A histidine on one of the target's helices sits in the middle of this binding site, with methionine and tryptophan nearby and loops alongside that offer both greasy side chains and backbone for hydrogen bonding. The target is a eukaryotic dienelactone hydrolase domain-containing protein, and the binder is a nanobody of 113 residues.

Target sequence: MQKVTFGDAQIPGYECGDKSSPAVIVIQEWWGVTENIQRQALKLSEDGGFRCIVPDLYKGKLGVDVEEAHHLMTSLDWPNAKDELVECAKYLRASGSPKVGVVGFCMGGALALIAAQHADDVTCAAPFYGTPDPAICQTDKITKPVQAHFGELDNLAGFSDPDAAKKLLANLRAAGSDCELHMYPNVGHAFMNDLPAPYPDWDAREKTQGFPRFDSAQVNAAWSRLLEFFRKHLA

Starting nanobody: QVQLQESGGGLVQAGGSLRLSCAASGNTSSIFLIGWYRQAPGKEREFVAAIYSNGFIVYADSVKGRFTISRDNAKNTVYLQMNSLKPEDTAVYYCASRWGIYWGQGTQVTVSS

Folding the sequences together gives this model.
């Protein structure tokens, strides 16, 4: 991916794909802009024909272990992150993309919904296993299309568990959103990560964070639905 | 719409123990993360420990092995058991919820030598 800056504040990010194509903002997890999120953006661009951008919300910092990732996530200025996503969508529209979607994972899933509410230049959103705090995002006011993806074994109650997912769907329906909820059996939080990094192996990841291990069938199903969703709404 | 209330601070001799409590009230169904932070006079606030709704726990290096965080979901309360206290642990201790959006008023811990 190519390193770029956007907006008056020269916000850093990584971009790929044809600048005249429909664009997708790909939002990081609590780890930062890792090679994993960049690979996911490249896959979306290659398989879907989209222009993709990963805004760097941590400004080049990475969480190399859970303590640092926790510190980075809890130090995030969420109102400023919202403003940066608004600026990102404006940049994409002003530089050639006719429509802009957003996808995000964990922390980025919550931010995808925030962008769907607050960024006028965002057409649709696909949150993965994350919901925002009501203080910054009213999900019952999101009228844009949303395709939400959650693992049935996600045990982060209040953020990404099945009850949080059902509440999200109810709020989106109440707002009149063209919305979908996909619940994935036998997987939990961060199920879209197809490598155990930053952990040395899947056993270490499960031991440290308690997440069920990778299930390629569920991940492939989610990718197919995501591509179909963006092809439909960004056409 | 969430209120956090710390308790259990006080004066203690070095080597002693204290147990802090953080009681959550209001719309507690949205709370997946509660953390403890501390601030000594003239210093920046620093992270101490956090517990997630699935039981995942994070500690700062400076307190590992001495402090234990735990959660009682029935009471919507998080505890910080502080053992082997040192004068350097003297600070106002705060609990915070959800990305640092909700903060308590703080409780003073003073460790005398």
């Amino acid at each position: 991916m190519q390193k770029v800056t956007f907006g008056d504040a020269q916000i850093p990010g990584y971009e790929c794909g044809d600048k005249s194509s429909p664009a997708v903002i790909v939002i990081q997890e609590w780890w930062g802009v890792t090679e994993n999120i960049q690979r996911q953006a490249l896959k979306l661009s290659e398989d879907g024909g989209f222009r993709c951008i990963v805004p760097d919300l941590y400004k080049g910092k990475l969480g190399v272990d859970v303590e640092e990732a926790h510190h980075l996530m809890t130090s995030l200025d969420w109102p400023n992150a919202k403003d940066e996503l608004v600026e990102c969508a404006k940049y994409l529209r002003a530089s050639g993309s006719p429509k802009v979607g957003v996808v995000g994972f964990c922390m980025g899933g919550a931010l995808a919904l925030i962008a769907a509410q607050h960024a006028d230049d965002v057409t649709c959103a696909a949150p993965f296993y994350g919901t925002p705090d009501p203080a910054i995002c009213q999900t019952d006011k999101i009228t844009k299309p949303v395709q939400a993806h959650f693992g049935e074994l996600d045990n982060l109650a209040g953020f990404s568990d099945p009850d949080a997912a059902k509440k999200l769907l109810a709020n989106l329906r109440a707002a009149g959103s063209d919305c979908e909820l996909h619940m994935y059996p036998n997987v939990g939080h961060a199920f879209m990560n197809d490598l155990p990094a930053p952990y040395p192996d899947w056993d270490a990841r499960e031991k440290t964070q308690g997440f069920p291990r990778f299930d390629s069938a569920q991940v492939n199903a989610a990718w197919s639905r995501l591509l179909e969703f963006f092809r439909k709404h960004l056409a | 719409q969430v209120q956090l209330q710390e308790s259990g601070g006080g004066l203690v001799q070095a080597g002693g123990s204290l147990r802090l409590s953080c009681a959550a009230s209001g719309n507690t169904s949205s709370i997946f993360l509660i953390g403890w932070y501390r601030q000594a006079p003239g210093k920046e606030r620093e992270f101490v420990a956090a517990i997630y709704s699935n039981g995942f726990i994070v500690y700062a290096d400076s307190v590992k092995g001495r402090f234990t965080i735990s959660r009682d979901n029935a009471k919507n309360t998080v505890y910080l058991q502080m053992n082997s206290l040192k004068p350097e642990d003297t600070a106002v201790y705060y609990c915070a919820s959800r990305w640092g959006i909700y903060w308590g008023q703080g409780t003073q811990v003073t460790v005398s030598s």

Nothing here is measured: the complexes are predicted, and effects on binding are read from those models. Residues are numbered sequentially along each chain, with no antibody numbering scheme. Each round mutates the best design so far, called the reference, and is compared with it.

## Round 1: Serine 53

How does binding shift, if at all, with S53R? The binder's S53, in CDR2, rests against the target's A157 and hydrogen bonds to its backbone.

The prediction shifts sharply downward. R53 still touches A157, but the hydrogen bond is gone and the binder's N54 leaves the target's L156. New contacts with the target's E67 and T74 do not compensate. Serine's short hydroxyl probably suits a close approach to this loop that a long arginine cannot reproduce. The starting design remains the reference.

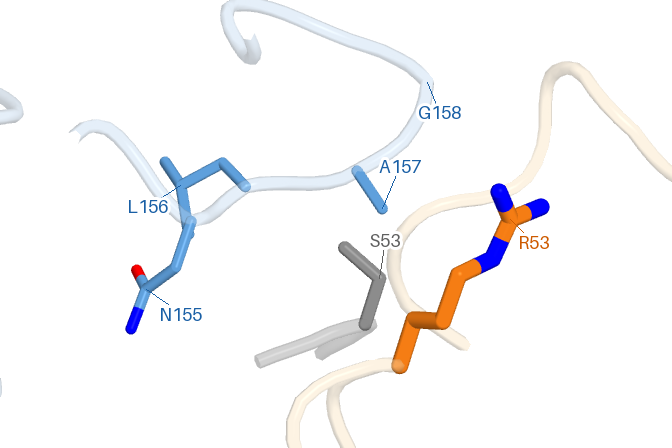
S53R beside target residues N155 to G158, with the old side chain in gray, the new one in orange and the target's residues in blue. Here and below, any dashes link polar atoms that lie close in one sampled model; the text goes by what most predictions agree on, which may be fewer bonds.

## Round 2: Tryptophan 99

Does W99V reduce affinity? The binder's W99, in CDR3, lies against a hydrophobic patch formed by the target's M73, W78 and F159.

No, predicted affinity increases. V99 keeps M73 and W78 while giving up F159, and the binder's V58 now reaches the target's H70. Lost contact cannot itself explain a gain, but a compact hydrophobic residue may let the nanobody settle more comfortably. W99V enters the reference.

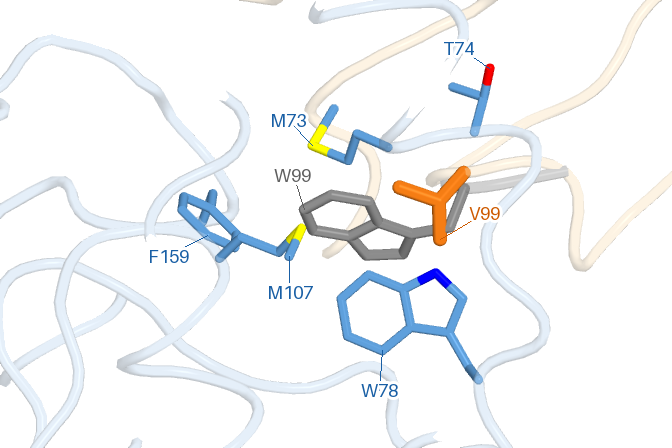
W99V with the target's M73, T74, W78, M107 and F159.

## Round 3: Tyrosine 52

Is complex formation favoured or disfavoured by Y52L? The binder's Y52, in CDR2, hydrogen bonds to the target's H70 and nestles against H70, M73 and L156.

Strongly disfavoured, according to the model. L52 retains only L156, although the binder's A50 moves up against H70. Leucine has neither a hydroxyl nor tyrosine's reach, which likely costs it the bridge between the target's helix and loop. Y52 stays.

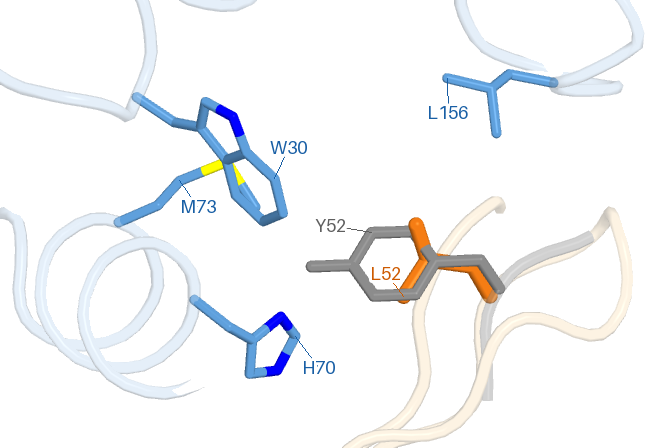
Y52L among the target's W30, H70, M73 and L156.

## Round 4: Positions 32 and 33

What's the verdict on F32V + L33Y? In the binder's CDR1, F32 leans on the target's F159, and L33 on H70.

Unfavourable, with much weaker predicted binding. V32 still meets F159 and Y33 touches both H70 and T74, but the binder's V99 loses the target's M73. Shrinking one side chain while enlarging its neighbour may upset the fit, though this round cannot divide the blame. Neither mutation is kept.

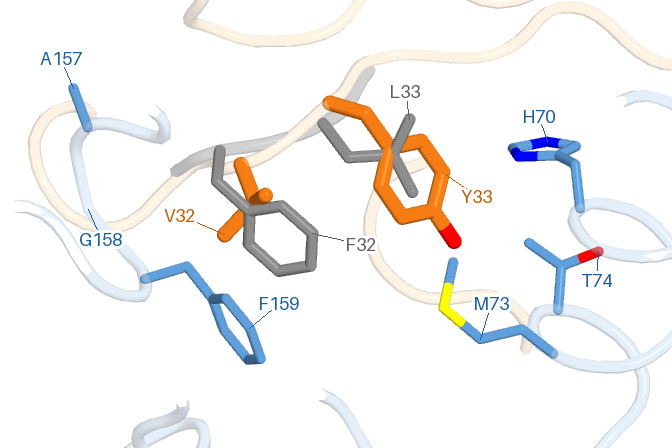
F32V + L33Y with the target's H70, M73, T74 and A157 to F159.

## Round 5: Tyrosine 102

Which way, if any, does Y102E move binding? The binder's Y102, in CDR3, lies against the target's D133 and hydrogen bonds to it.

Predicted binding hardly moves. E102 makes no lasting contact with the target, as might be expected of an acid near another acid. The tyrosine's contribution seems dispensable, perhaps because the binder's R98 and I101 also engage D133. The reference keeps Y102.

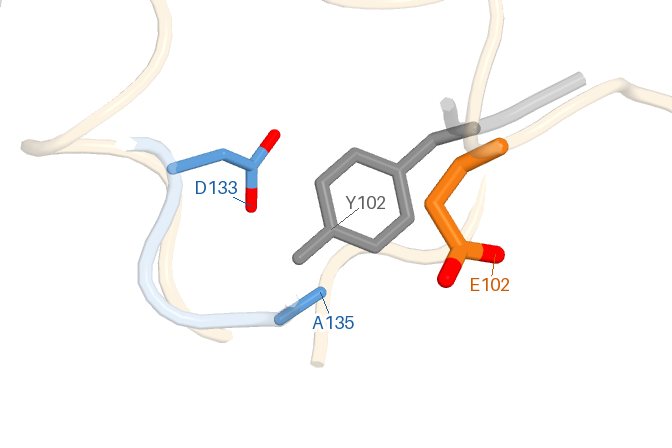
Y102E near the target's D133 and A135.

## Round 6: Leucine 33

Does L33Y alone lower affinity? The binder's L33 sits in CDR1, against the target's H70.

Yes, affinity is predicted to fall. Y33 touches H70 and T74, while the binder's A50 gains contact with H70 and V58 loses it. The larger ring may crowd this helix. The drop is smaller than in round 4, suggesting that F32V did additional harm there. L33 stays.

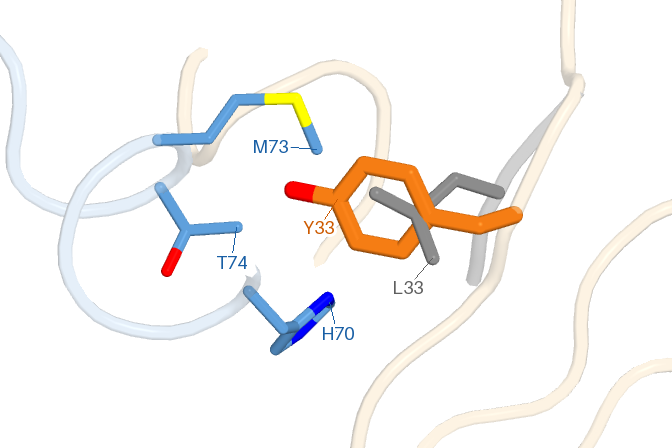
L33Y beside the target's H70, M73 and T74.

## Round 7: Positions 52 and 58

Does Y52F + V58P favour or disfavour the complex? Both positions are in the binder's CDR2. Y52 hydrogen bonds to the target's H70 and touches H70, M73 and L156, while V58 rests on E67 and H70.

The model disfavours it heavily. F52 contacts W30, H70 and L156 but cannot make the hydrogen bond, and P58 meets V66 in place of valine's partners. The binder's Y37 and F47 also pick up contacts along the helix. The missing hydroxyl is a plausible cause, but so is proline's constraint on the backbone. The pair is dropped.

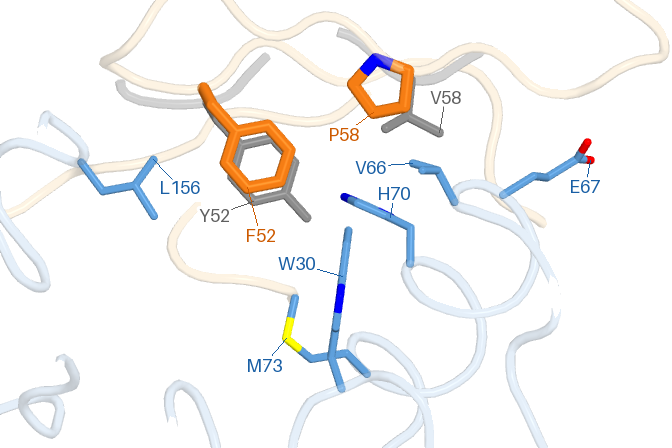
Y52F + V58P with the target's W30, V66, E67, H70, M73 and L156.

## Round 8: Positions 34 and 100

How does I34T + G100N fare? Neither the binder's I34, in CDR1, nor its G100, in CDR3, is in consistent contact with the target.

Favourably: predicted binding improves. N100 hydrogen bonds to the backbone of the target's T74, T34 remains out of contact, and the binder's V58 slips off H70. The new bond is an appealing explanation, since an amide can reach backbone where glycine has no side chain to offer. Still, T34 could act through the nanobody's own structure, so the credit goes to the pair. Both join the reference.

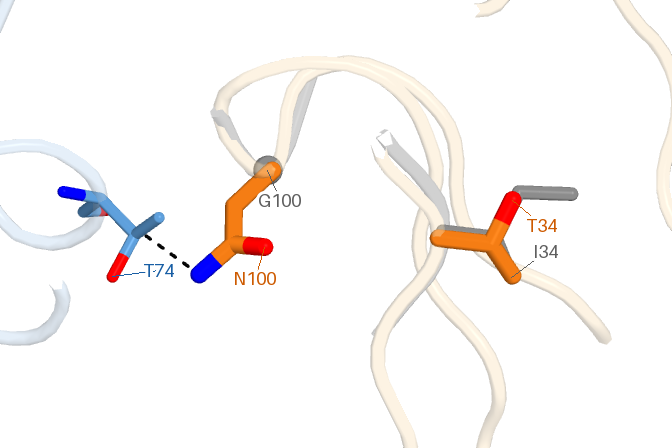
I34T + G100N, with the target's T74.

## Round 9: Positions 54 and 56

What shift, if any, comes with N54Y + F56L? In the binder's CDR2, N54 hydrogen bonds to the target's N155 and touches N155 and L156. F56 rests on V66.

A large downward one is predicted. Y54 spreads across N155, L156, Q209 and F211 but loses the hydrogen bond, while L56 keeps V66. The binder's F32 and S53 gain hydrogen bonds to the target's backbone, yet Y52 loses L156. The bulky newcomer at 54 may displace its neighbours, though the pair alone cannot establish that. The reference is unchanged.

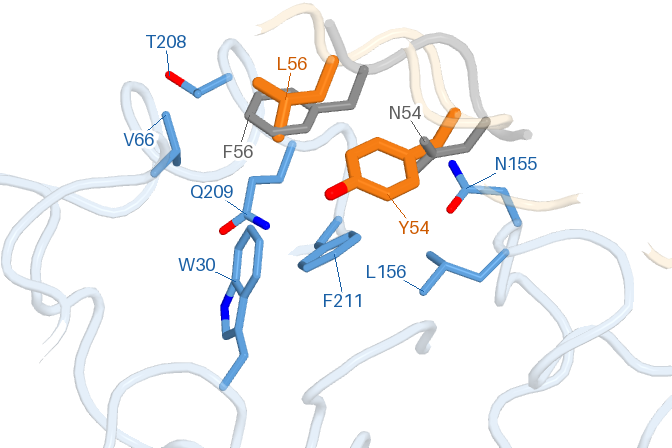
N54Y + F56L with the target's W30, V66, N155, L156, T208, Q209 and F211.

## Round 10: Back to position 33

Does L33I cost any affinity? The mutation rearranges the branching of the binder's leucine that lies on the target's H70.

No, computed affinity holds about steady. I33 only grazes H70 and M73. Taken with L33Y, this suggests that avoiding excess bulk matters more here than tight packing. With no gain, L33 stays.

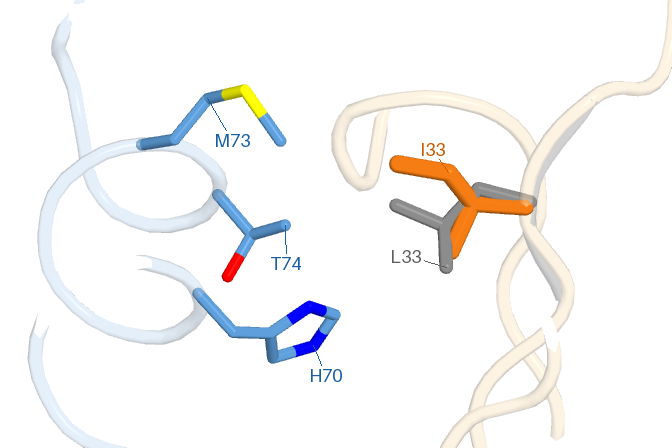
L33I beside the target's H70, M73 and T74.

## Round 11: Positions 30 and 54

Is the complex helped or hindered by S30N + N54S? The binder's S30, in CDR1, just brushes the target's G158. Its N54 touches N155 and L156, with a hydrogen bond to N155.

Neither, as modelled. N30 skims P134 and G158, S54 keeps both neighbours without the hydrogen bond, and the binder's F32 gains L156. That bond therefore looks expendable, at least in this pairing, and size may matter more at 54. Neither mutation is carried forward.

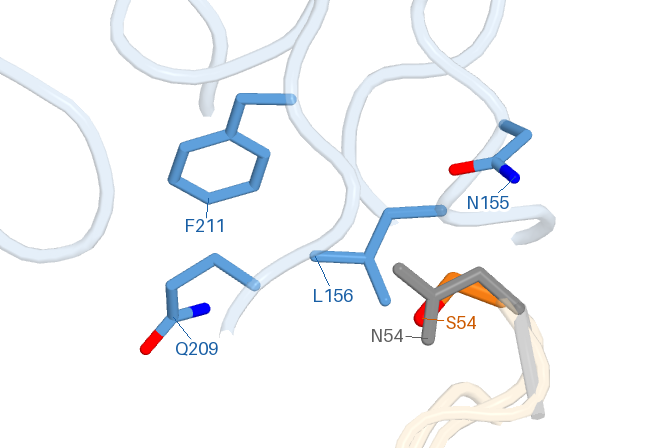
N54S with the target's N155, L156, Q209 and F211.

## Round 12: Positions 31 and 32

What's the call on I31Y + F32I? In the binder's CDR1, I31 has only glancing contact with the target's A157, while F32 covers G158 and F159.

Unfavourable, with a steep fall in predicted binding. Y31 is no more engaged with A157, and I32 keeps F159 but loses G158. A flat ring probably covers this glycine-containing loop better than a branched side chain does. That fits round 4, although position 32 changes with a partner both times. The reference stands.

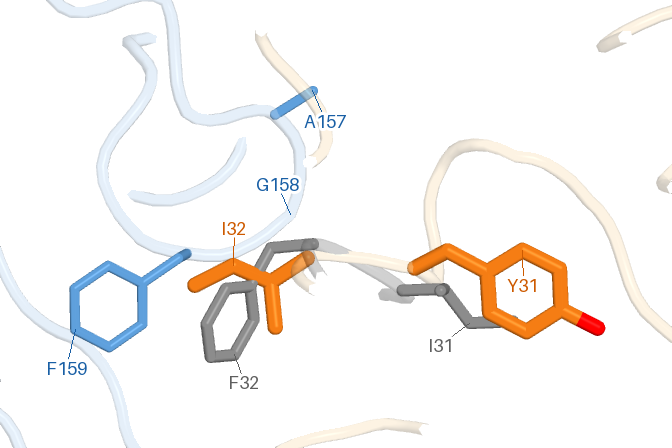
I31Y + F32I against the target's A157, G158 and F159.

## Round 13: Phenylalanine 56

Does binding shift with F56L on its own? The binder's F56, in CDR2, sits against the target's V66.

It shifts upward in the prediction. L56 touches the same valine, so the contacts do not explain the gain; a smaller, more flexible side chain may simply fit better. This result also points to N54Y as the likely problem in round 9, where it masked a useful mutation. F56L enters the reference.

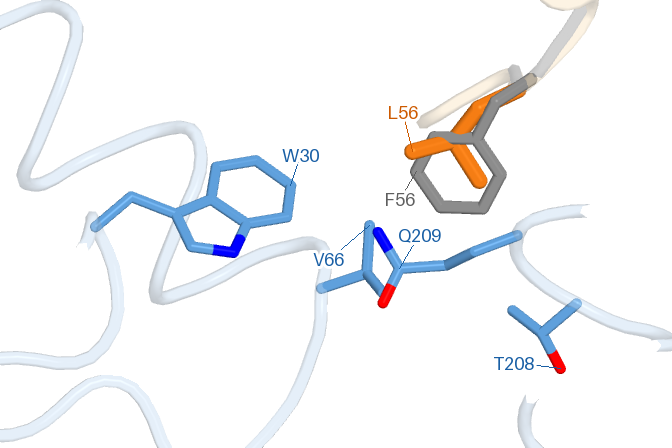
F56L with the target's W30, V66, T208 and Q209.

## Round 14: Back to position 52

Does Y52R weaken affinity? The binder's Y52 now lies among the target's W30, H70, M73 and L156, still hydrogen bonded to H70.

Yes, predicted affinity drops steeply. The model cannot place this variant reliably, so its contacts are unknown. Arginine can donate hydrogen bonds, but its charge and flexibility probably suit this largely hydrophobic pocket poorly. Y52 is retained.

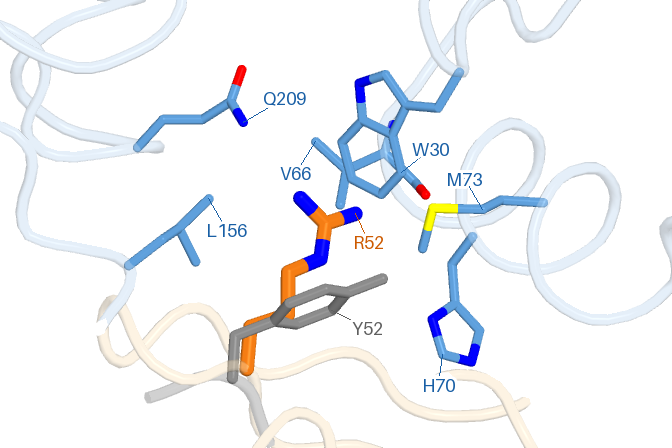
Y52R laid onto the earlier design's pose, with the target's W30, V66, H70, M73, L156 and Q209.

## Round 15: Positions 59 and 102

Is complex formation favoured by Y59W + Y102G? The binder's Y59, in CDR2, only brushes the target's E67, while Y102 touches and hydrogen bonds to D133.

It is predicted to be disfavoured. W59 stays marginal and G102 is out of contact. Elsewhere in the binder's CDR3, V99 loses M73, N100 loses its bond to T74 and I101 leaves D133, although R98 gains bonds to the backbone of the target's T131 and P132. Since glutamate is tolerated at 102, glycine may be loosening the loop, but W59 cannot be excluded. Neither is kept.

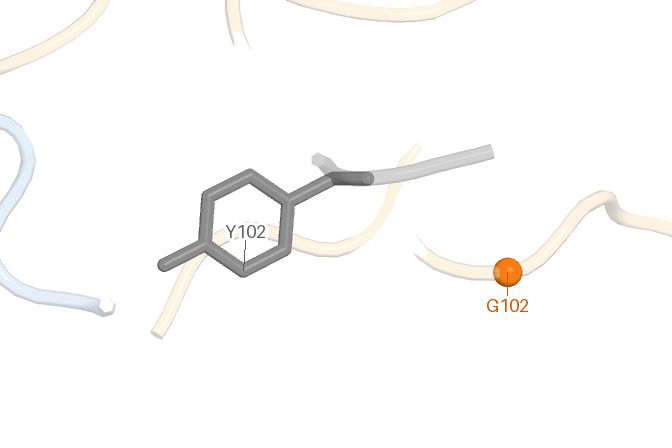
Y102G, with the old binder laid onto the new pose and no target residue close enough to draw.

## Round 16: Positions 33 and 98

And the verdict on L33I + R98N? The binder's L33 rests on the target's H70, and R98, in CDR3, lies against D133 and forms a salt bridge with it.

Neutral: predicted binding is essentially unchanged. I33 again skims H70 and M73, N98 hydrogen bonds to D133, and the binder's F32 loses G158. With L33I already neutral alone, it appears that a neutral hydrogen bond can stand in for the salt bridge. The reference does not change.

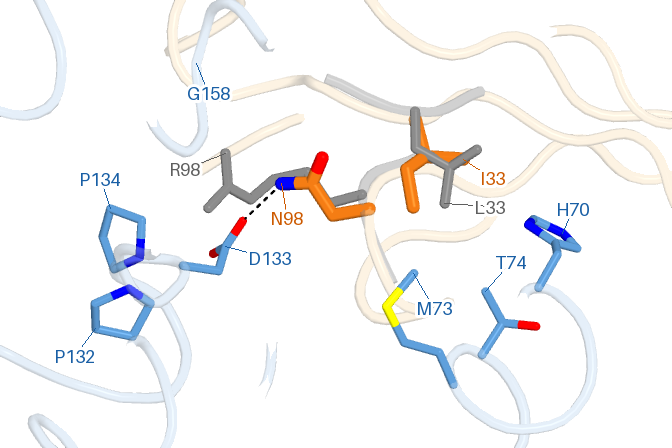
L33I + R98N with the target's H70, M73, T74, P132 to P134 and G158.

## What this target wants

The best design comes from round 13 and carries I34T + F56L + W99V + G100N. Its interface is modelled with confidence, and its predicted binding is far better than the starting nanobody's.

Final nanobody: QVQLQESGGGLVQAGGSLRLSCAASGNTSSIFLTGWYRQAPGKEREFVAAIYSNGLIVYADSVKGRFTISRDNAKNTVYLQMNSLKPEDTAVYYCASRVNIYWGQGTQVTVSS

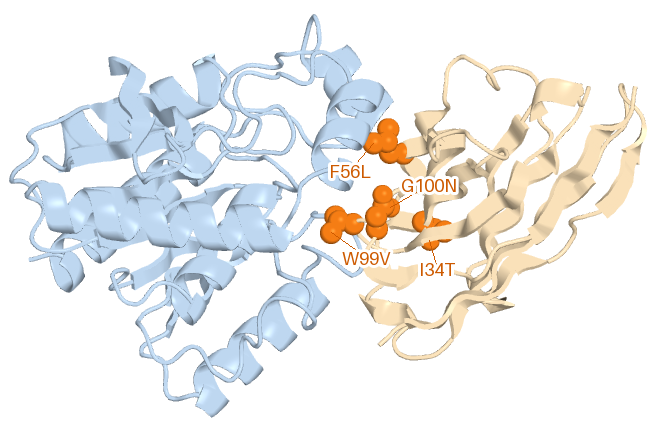
The final complex, with the target in pale blue, the binder in pale orange and the side chains that differ from the start as orange spheres.

The predictions favour an interface anchored by the binder's CDR2. Keep tyrosine at 52, with its ring among the target's W30, M73 and L156 and its hydroxyl at H70. Keep serine at 53 for the backbone of A157, and a small polar residue at 54 beside N155. In CDR1, phenylalanine at 32 seems best for G158 and F159, though that evidence comes from paired mutations.

Along the target's helices, the models prefer modest hydrophobic side chains on the binder: leucine or isoleucine at 33 by H70, leucine at 56 on V66, and valine at 99 on M73 and W78. Asparagine at 100, reaching the backbone of T74, is favoured together with threonine at 34. The target's D133 is less demanding, accepting arginine or asparagine at binder position 98 and tolerating the loss of tyrosine's contact at 102.

The predictions argue against leucine or arginine at 52, arginine at 53 and large aromatics at 33, 54, 56 and 99, and they invite caution with proline at 58 or glycine at 102. On this surface, a side chain that touches more of the target is often not the one predicted to bind better.